# Side-chain chemistry at a nanobody interface with a DUF1488 protein

A site built mainly from β-strands poses a double chemical problem: a binder must satisfy exposed backbone hydrogen-bonding groups while fitting a mixture of polar and nonpolar side chains. The target here, a DUF1488 domain-containing protein from Burkholderiaceae, presents such a site. All structures and binding changes below are computed predictions, not laboratory observations.

Target sequence: MTSKLSIHAAISADRASVSFVAFSREQAIQCNITRKALEQYFWAPVGASDERLLKALSDGYERISARVHRKFLAHPSTSIYLDVIDFSS

Starting nanobody: QVQLVESGGGLVQAGGSLRLSCAASGRTSSISAMGWYRQAPGKQRELVAAIFSNGLTGYGDFVKGRFTISRGNAKNTVYLQMNSLSVEDTAVYYCAAMDSSDPNAAVIRRADMDYWGQGTQVTVSS

Computed backbone of the complex, before any changes:
């Protein structure tokens, strides 16, 4: 059985952020999300293991990817960085 | 210059599998990202899968875990393993590549791709 939605991601050397690809029909964007955002908004426990952090990214991917695309549309740049502020209401 | 040549397309029954290959030649060390697009008759090309030079990959939502993009040992060949194919997957599949000198090398967009293959037909019969 293949994984249903497998997110290829890389955790930074300081373990404070995760790099991944936000994908849409028109484009794919390399981007980063902070550990703090995943812990605060995407159900990673504080101090989560790498595995739990990646699971949080995978479970929240649709919402995270939508925010990446919205931020890229507003500010087209070579790099998109998501932090806690990007998910506050 | 970089040249891209696709292979592996063909006719397959629904539920079957195909493995597409894209061989790059020329100044391949300048490639920052590669991807697979597809175009069904009367539709726009849509991005299927992408692989960046750092190894990160991404897939369109319609893939639903059925396809896998990968790179060969020499990084000059990219594959698309397509499983559980359905008639909706029928299209011409194009390999495309982005040059590392492109100012938006972290982003793959159809309009900004520097190199395209000629395409390979995938036809899924029911």
């Amino acid at each position: 059985m293949t994984s249903k939605l497998s997110i290829h991601a890389a955790i930074s050397a300081d373990r404070a952020s995760v790099s991944f690809v936000a994908f849409s029909r028109e484009q794919a964007i390399q981007c980063n999300i902070t550990r703090k955002a995943l812990e605060q908004y995407f159900w990673a426990p504080v101090g989560a293991s790498d595995e739990r952090l990646l699971k949080a990214l995978s479970d929240g991917y649709e919402r995270i990817s939508a925010r990446v695309h919205r931020k890229f549309l507003a500010h087209p740049s070579t790099s998109i960085y998501l932090d806690v502020i990007d998910f506050s209401s | 210059q970089v040249q891209l040549v696709e292979s592996g397309g063909g006719l397959v029954q629904a539920g079957g599998s195909l493995r597409l290959s894209c061989a790059a030649s020329g100044r391949t060390s300048s490639i920052s990202a590669m991807g697979w697009y597809r175009q069904a008759p009367g539709k726009q090309r849509e991005l299927v899968a992408a692989i960046f030079s750092n190894g990160l990959t991404g897939y369109g939502d319609f893939v639903k875990g059925r396809f896998t993009i990968s790179r060969g040992n020499a990084k000059n060949t990219v594959y698309l393993q397509m499983n559980s194919l359905s008639v909706e997957d029928t299209a011409v599949y194009y390999c495309a590549a982005m040059d590392s000198s492109d100012p938006n090398a972290a982003v793959i967009r159809r309009a900004d791709m520097d190199y395209w293959g000629q395409g390979t037909q995938v036809t899924v019969s029911s």

Numbering is sequential along each chain rather than by an antibody scheme. Initially, the binder's CDR2 loop lays Phe52 and Leu56 around target Val21, while Ala106 and Ile108 of CDR3 pair their backbones with target Gln30 and Ala28. Each mutant is made from, and compared with, the best design so far, called the reference.

## 1. F52W and I108V

Together, F52W and I108V leave the binder's predicted hold on the target looser. Trp52 meets target Val21, Ala28 and Gln30 as phenylalanine does, and Val108 keeps the backbone bond. Binder Leu56, however, trades target Ser19 and Phe20 for Gln30. The larger ring may displace it, but neither edit is tested alone.

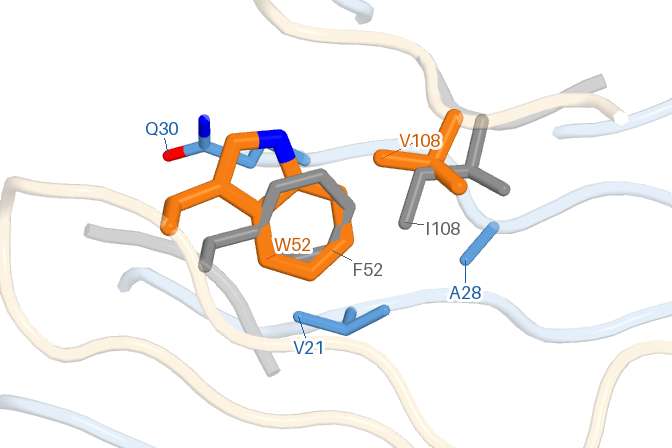
F52W and I108V beside target Val21, Ala28 and Gln30, with old side chains gray, new ones orange and target residues blue. Only one of the repeated predictions is pictured each time, with dashes for its possible hydrogen bonds; the text goes by what most predictions agree on, which may be fewer bonds.

## 2. L56K

Against the reference, the L56K mutant loses on predicted affinity. Leucine covers target His8, Ala9, Ser19, Phe20 and Val21, whereas lysine offers only a hydrogen bond to Ser19. That bond probably cannot repay the lost nonpolar packing.

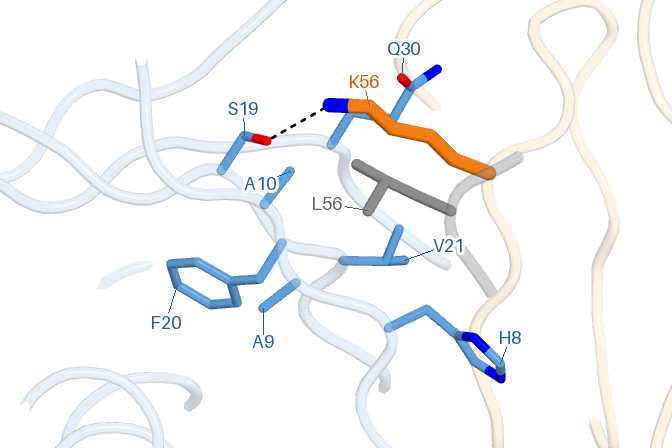
L56K among target His8, Ala9, Ser19, Phe20 and Val21.

## 3. A105T

For complex formation, the computed consequence of A105T is a gain, and this mutant becomes the reference. Both alanine and threonine merely graze target Gln30 from CDR3, so the contacts do not explain the improvement.

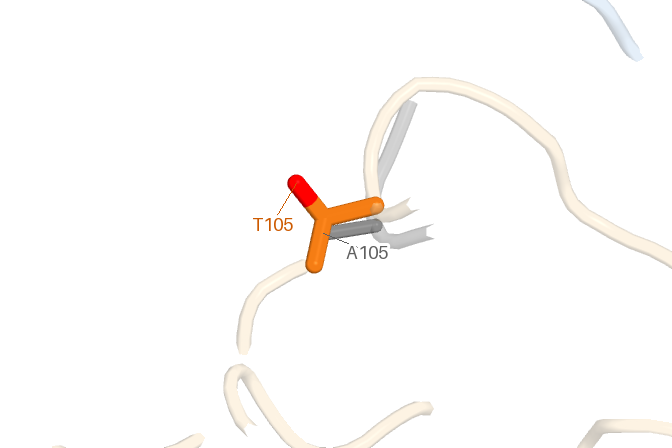
A105T, with no target residue near enough to draw.

## 4. L56T and G58L

L56T with G58L leaves the modelled hold far looser, and no reliable binding geometry emerges. Threonine shortens the side chain that covers target Ala9 and Phe20, while leucine adds bulk where Gly58 skims target Val21 and Phe23. Lost packing, crowding or both could be responsible.

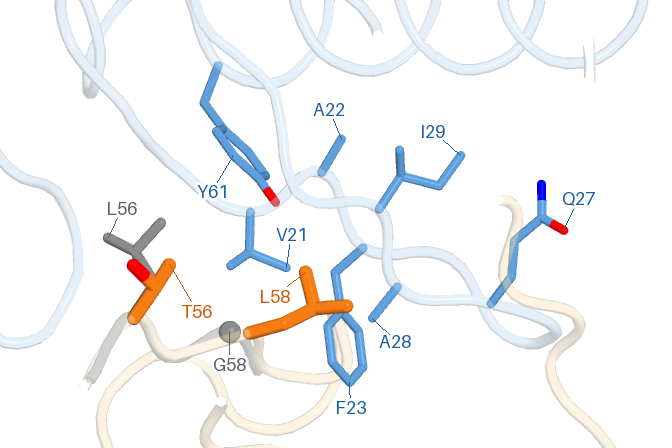
L56T and G58L laid onto the reference pose, near target Val21, Phe23 and Ala28.

## 5. G58V and A106V

The mutant carrying G58V and A106V loses heavily on predicted affinity and cannot be placed on the target with confidence. In the reference, Ala106 both pairs with and rests against target Gln30. A second setback involving binder Gly58 suggests little room there, although A106V may contribute.

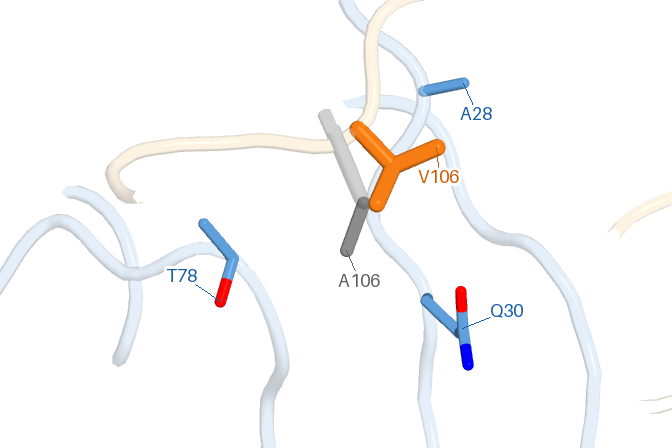
A106V beside target Ala28, Gln30 and Thr78.

## 6. T105S and A106V

T105S and A106V bring a predicted loss in complex formation. Ser105 gives up the light contact with target Gln30, while Val106 retains both its backbone bond and its packing there. The cost cannot be assigned to either edit, but the surviving pose points to G58V as the likelier disruption in the previous mutant.

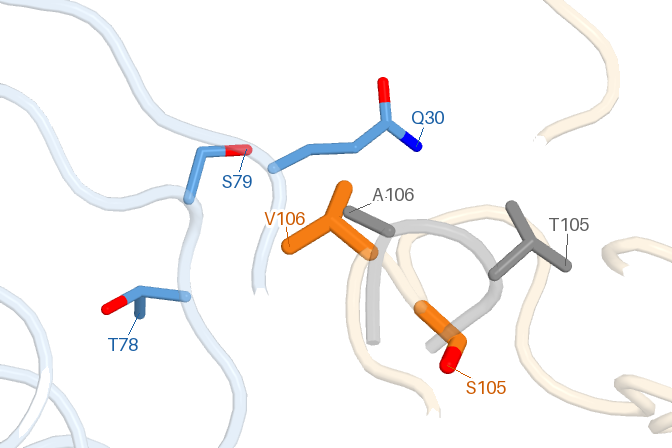
T105S and A106V near target Gln30, Thr78 and Ser79.

## 7. T57S

T57S leaves the expected hold about as it was and is not kept. Thr57 in CDR2 only brushes target His8 and Val21. With serine, a backbone hydrogen bond to His8 appears, evidently without net benefit.

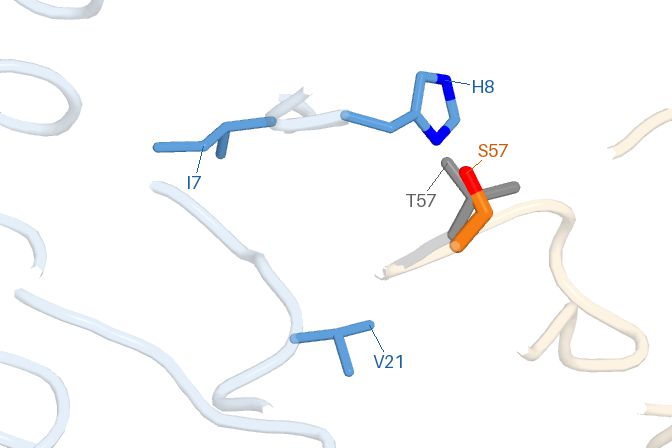
T57S beside target Ile7, His8 and Val21.

## 8. G58L and R109I

Against the reference, G58L with R109I loses by a wide margin on computed affinity, and no dependable pose remains. The original Arg109 lightly contacts target Glu26, Gln27 and Phe72, so its removal may matter. Still, replacing binder Gly58 again accompanies a large loss, consistent with crowding near target Val21 and Phe23.

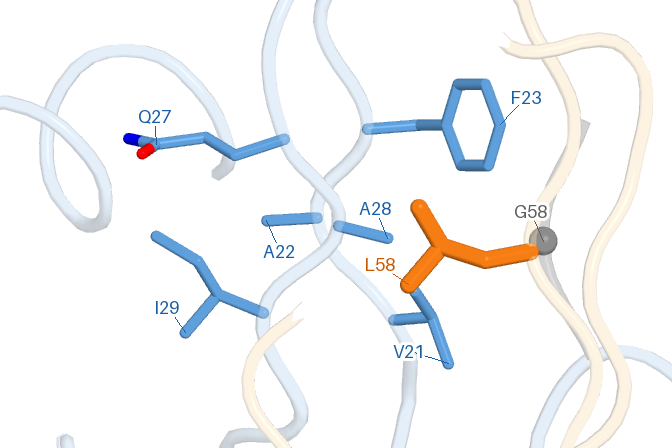
G58L superimposed on the reference pose, near target Val21, Phe23 and Ala28.

## 9. V107W

The modelled effect of V107W on complex formation is a loss. Tryptophan keeps this CDR3 position against target Ile29 and Phe72 and also reaches Ser77. Binder Leu47 and Arg110 gain contacts with target Glu26, including a backbone bond from Arg110. These additions do not explain the loss, though accommodating the bulky indole may strain the loop.

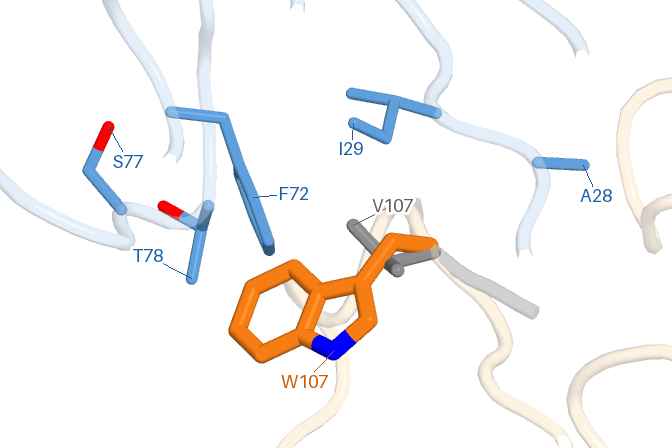
V107W against target Ile29, Phe72 and Ser77.

## 10. V107L

V107L loosens the predicted hold relative to the reference. Leucine retains target Ile29 and Phe72 and adds Gln27. Since both larger residues fare worse, compact, β-branched valine may better suit this strand-like stretch of CDR3.

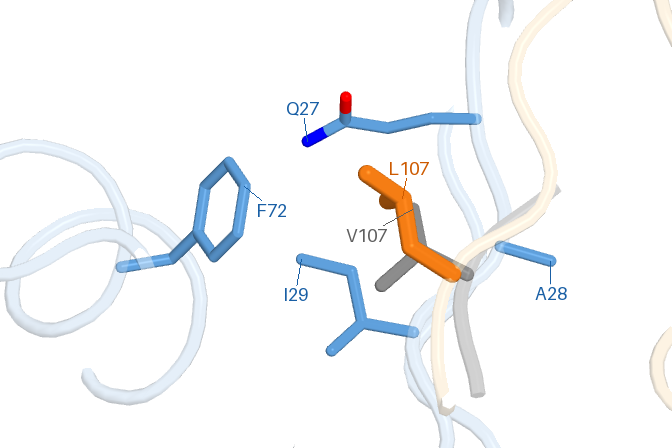
V107L against target Gln27, Ile29 and Phe72.

## 11. L56V

The L56V mutant loses greatly on modelled affinity. Valine leaves target Ala9, Ser19, Phe20 and Val21 and rests on Gln30 instead. Taken with the lysine result, this suggests that the patch needs leucine's reach and shape as well as its nonpolar character.

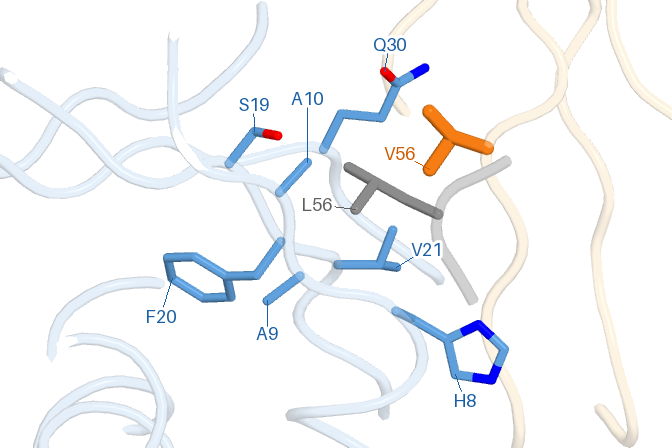
L56V near target Ala9, Ser19, Phe20, Val21 and Gln30.

## 12. T57H

T57H yields a predicted gain in complex formation and joins A105T in the reference. Where threonine only brushes target His8, histidine packs against it, and the broad imidazole ring plausibly supplies surface that threonine and serine lack. Elsewhere, binder Ala50 gains contact with target Phe23, and binder Phe52 loses target Ala28.

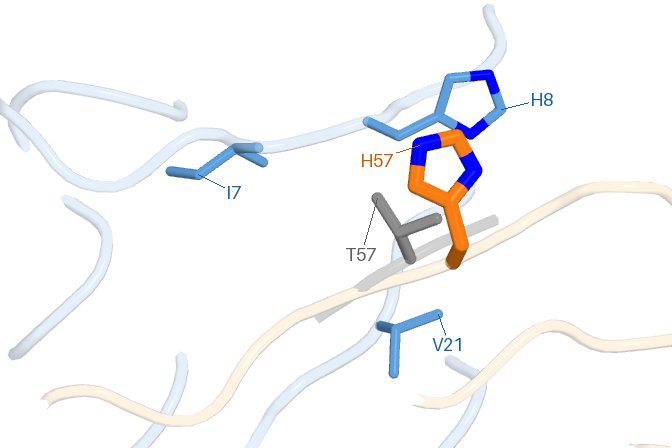
T57H beside target Ile7, His8 and Val21.

## 13. A106N and I108V

A106N and I108V leave the computed hold tighter, and both enter the reference. The backbone bonds to target Gln30 and Ala28 persist, while Asn106 adds hydrogen bonds to target Gln30 and Ser79 and lies against Gln30. Binder Ala50 loses target Phe23. An amide suits these polar neighbours, but its share of the gain cannot be separated from that of I108V.

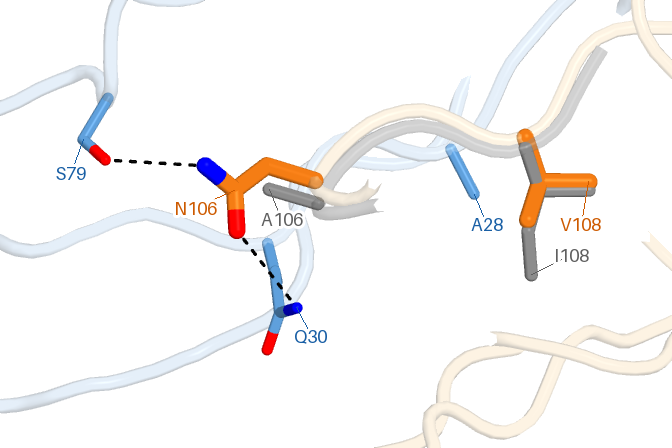
A106N and I108V beside target Ala28, Gln30 and Ser79.

## 14. S29D

The S29D mutant ties with the reference on predicted affinity and is not kept. Neither residue at this CDR1 position steadily engages the target, and renewed contact between binder Ala50 and target Phe23 brings no evident advantage.

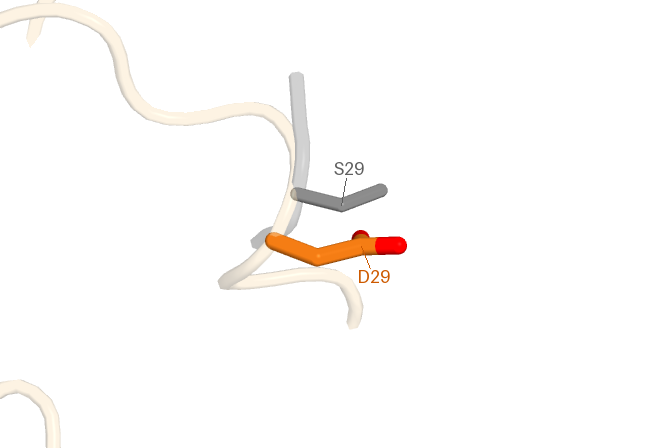
S29D, with no target residue within drawing range.

## 15. S32A

S32A makes essentially no difference to modelled complex formation, so the reference stands. This CDR1 position has no lasting target contact with or without its hydroxyl.

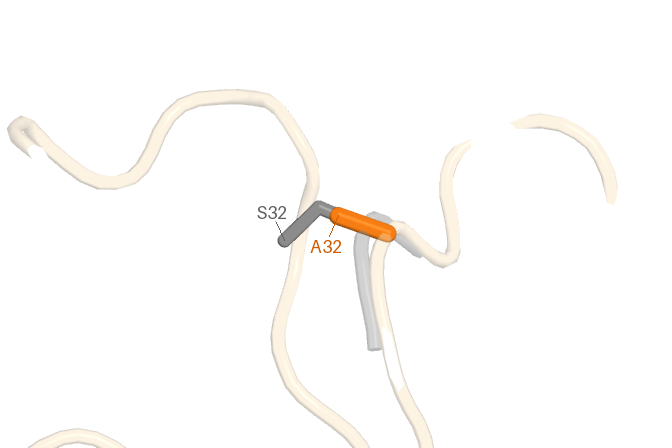
S32A, with no target residue close enough to show.

## 16. L56K and T105A

L56K and T105A leave the predicted hold far looser. Leucine's packing on target Ala9, Ser19 and Phe20 gives way to glancing contacts with Ser19, Val21 and Gln30. Position 105 still grazes target Gln30, but binder Asn104 loses its bond to the backbone of target Pro76, and Asn106 no longer packs against Gln30. Both edits may contribute, since one is unfavorable alone and the other reverses an earlier gain.

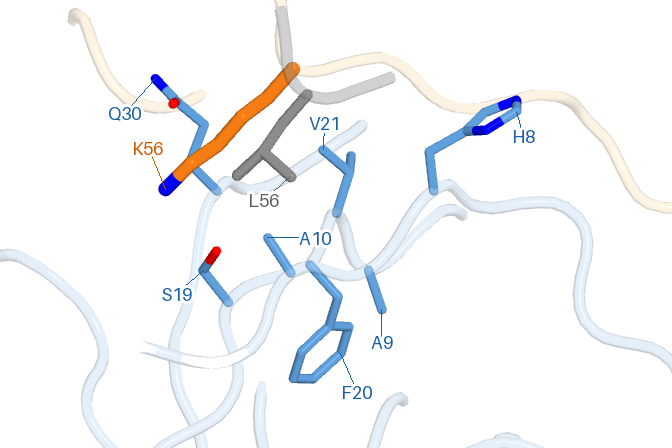
L56K near target Ala9, Ser19, Phe20, Val21 and Gln30.

## 17. A111R

Against the reference, the A111R mutant ties on expected affinity and is not kept. Neither alanine nor arginine at this CDR3 position finds a steady partner on the target.

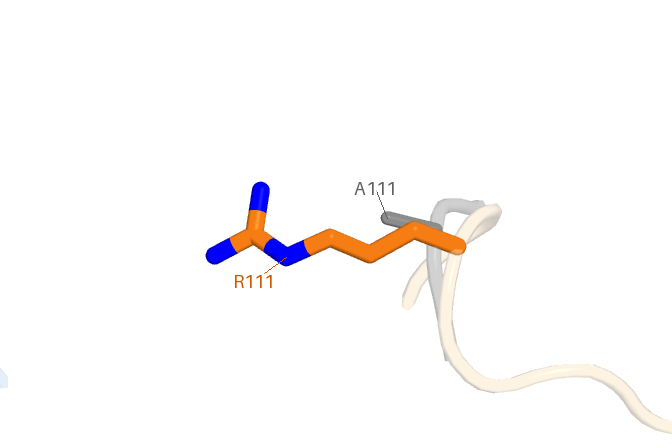
A111R, with no target residue near enough to appear.

## The final design

The best design carries T57H, A105T, A106N and I108V. It is predicted to bind far better than the starting nanobody, through a confidently modelled interface.

Final sequence: QVQLVESGGGLVQAGGSLRLSCAASGRTSSISAMGWYRQAPGKQRELVAAIFSNGLHGYGDFVKGRFTISRGNAKNTVYLQMNSLSVEDTAVYYCAAMDSSDPNTNVVRRADMDYWGQGTQVTVSS

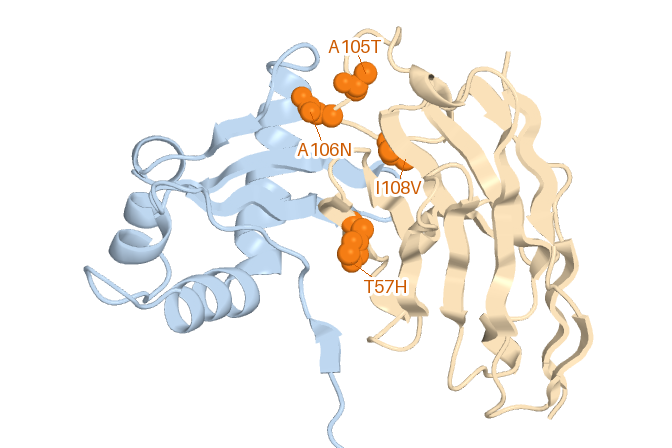
The final complex, with the target pale blue, the binder pale orange and side chains that differ from the start as orange spheres.

## What the target wants from a binder

In CDR2, the predictions favor leucine at 56 to cover target Ala9, Ser19 and Phe20, and histidine at 57 to pack and hydrogen-bond with target His8. Glycine appears preferred at 58, although it is only ever replaced alongside another edit. Binder Phe52 rests on target Val21 and Gln30, and the unedited Asn54 and framework Leu47 add a hydrogen bond to target Gln30 and packing around target Phe23, respectively.

In CDR3, they favor backbone pairing from positions 106 and 108 to target Gln30 and Ala28, with a compact Val107 between them against target Ile29 and Phe72. Asn106, which reaches target Ser79, is favored together with Val108, and Thr105 helps for reasons the contacts do not reveal.

The predictions disfavor a shorter or charged residue at binder position 56, a larger one at 107 and, probably, added bulk at 58. The edits at 29, 32 and 111, which lack steady target contacts, offer no predicted benefit.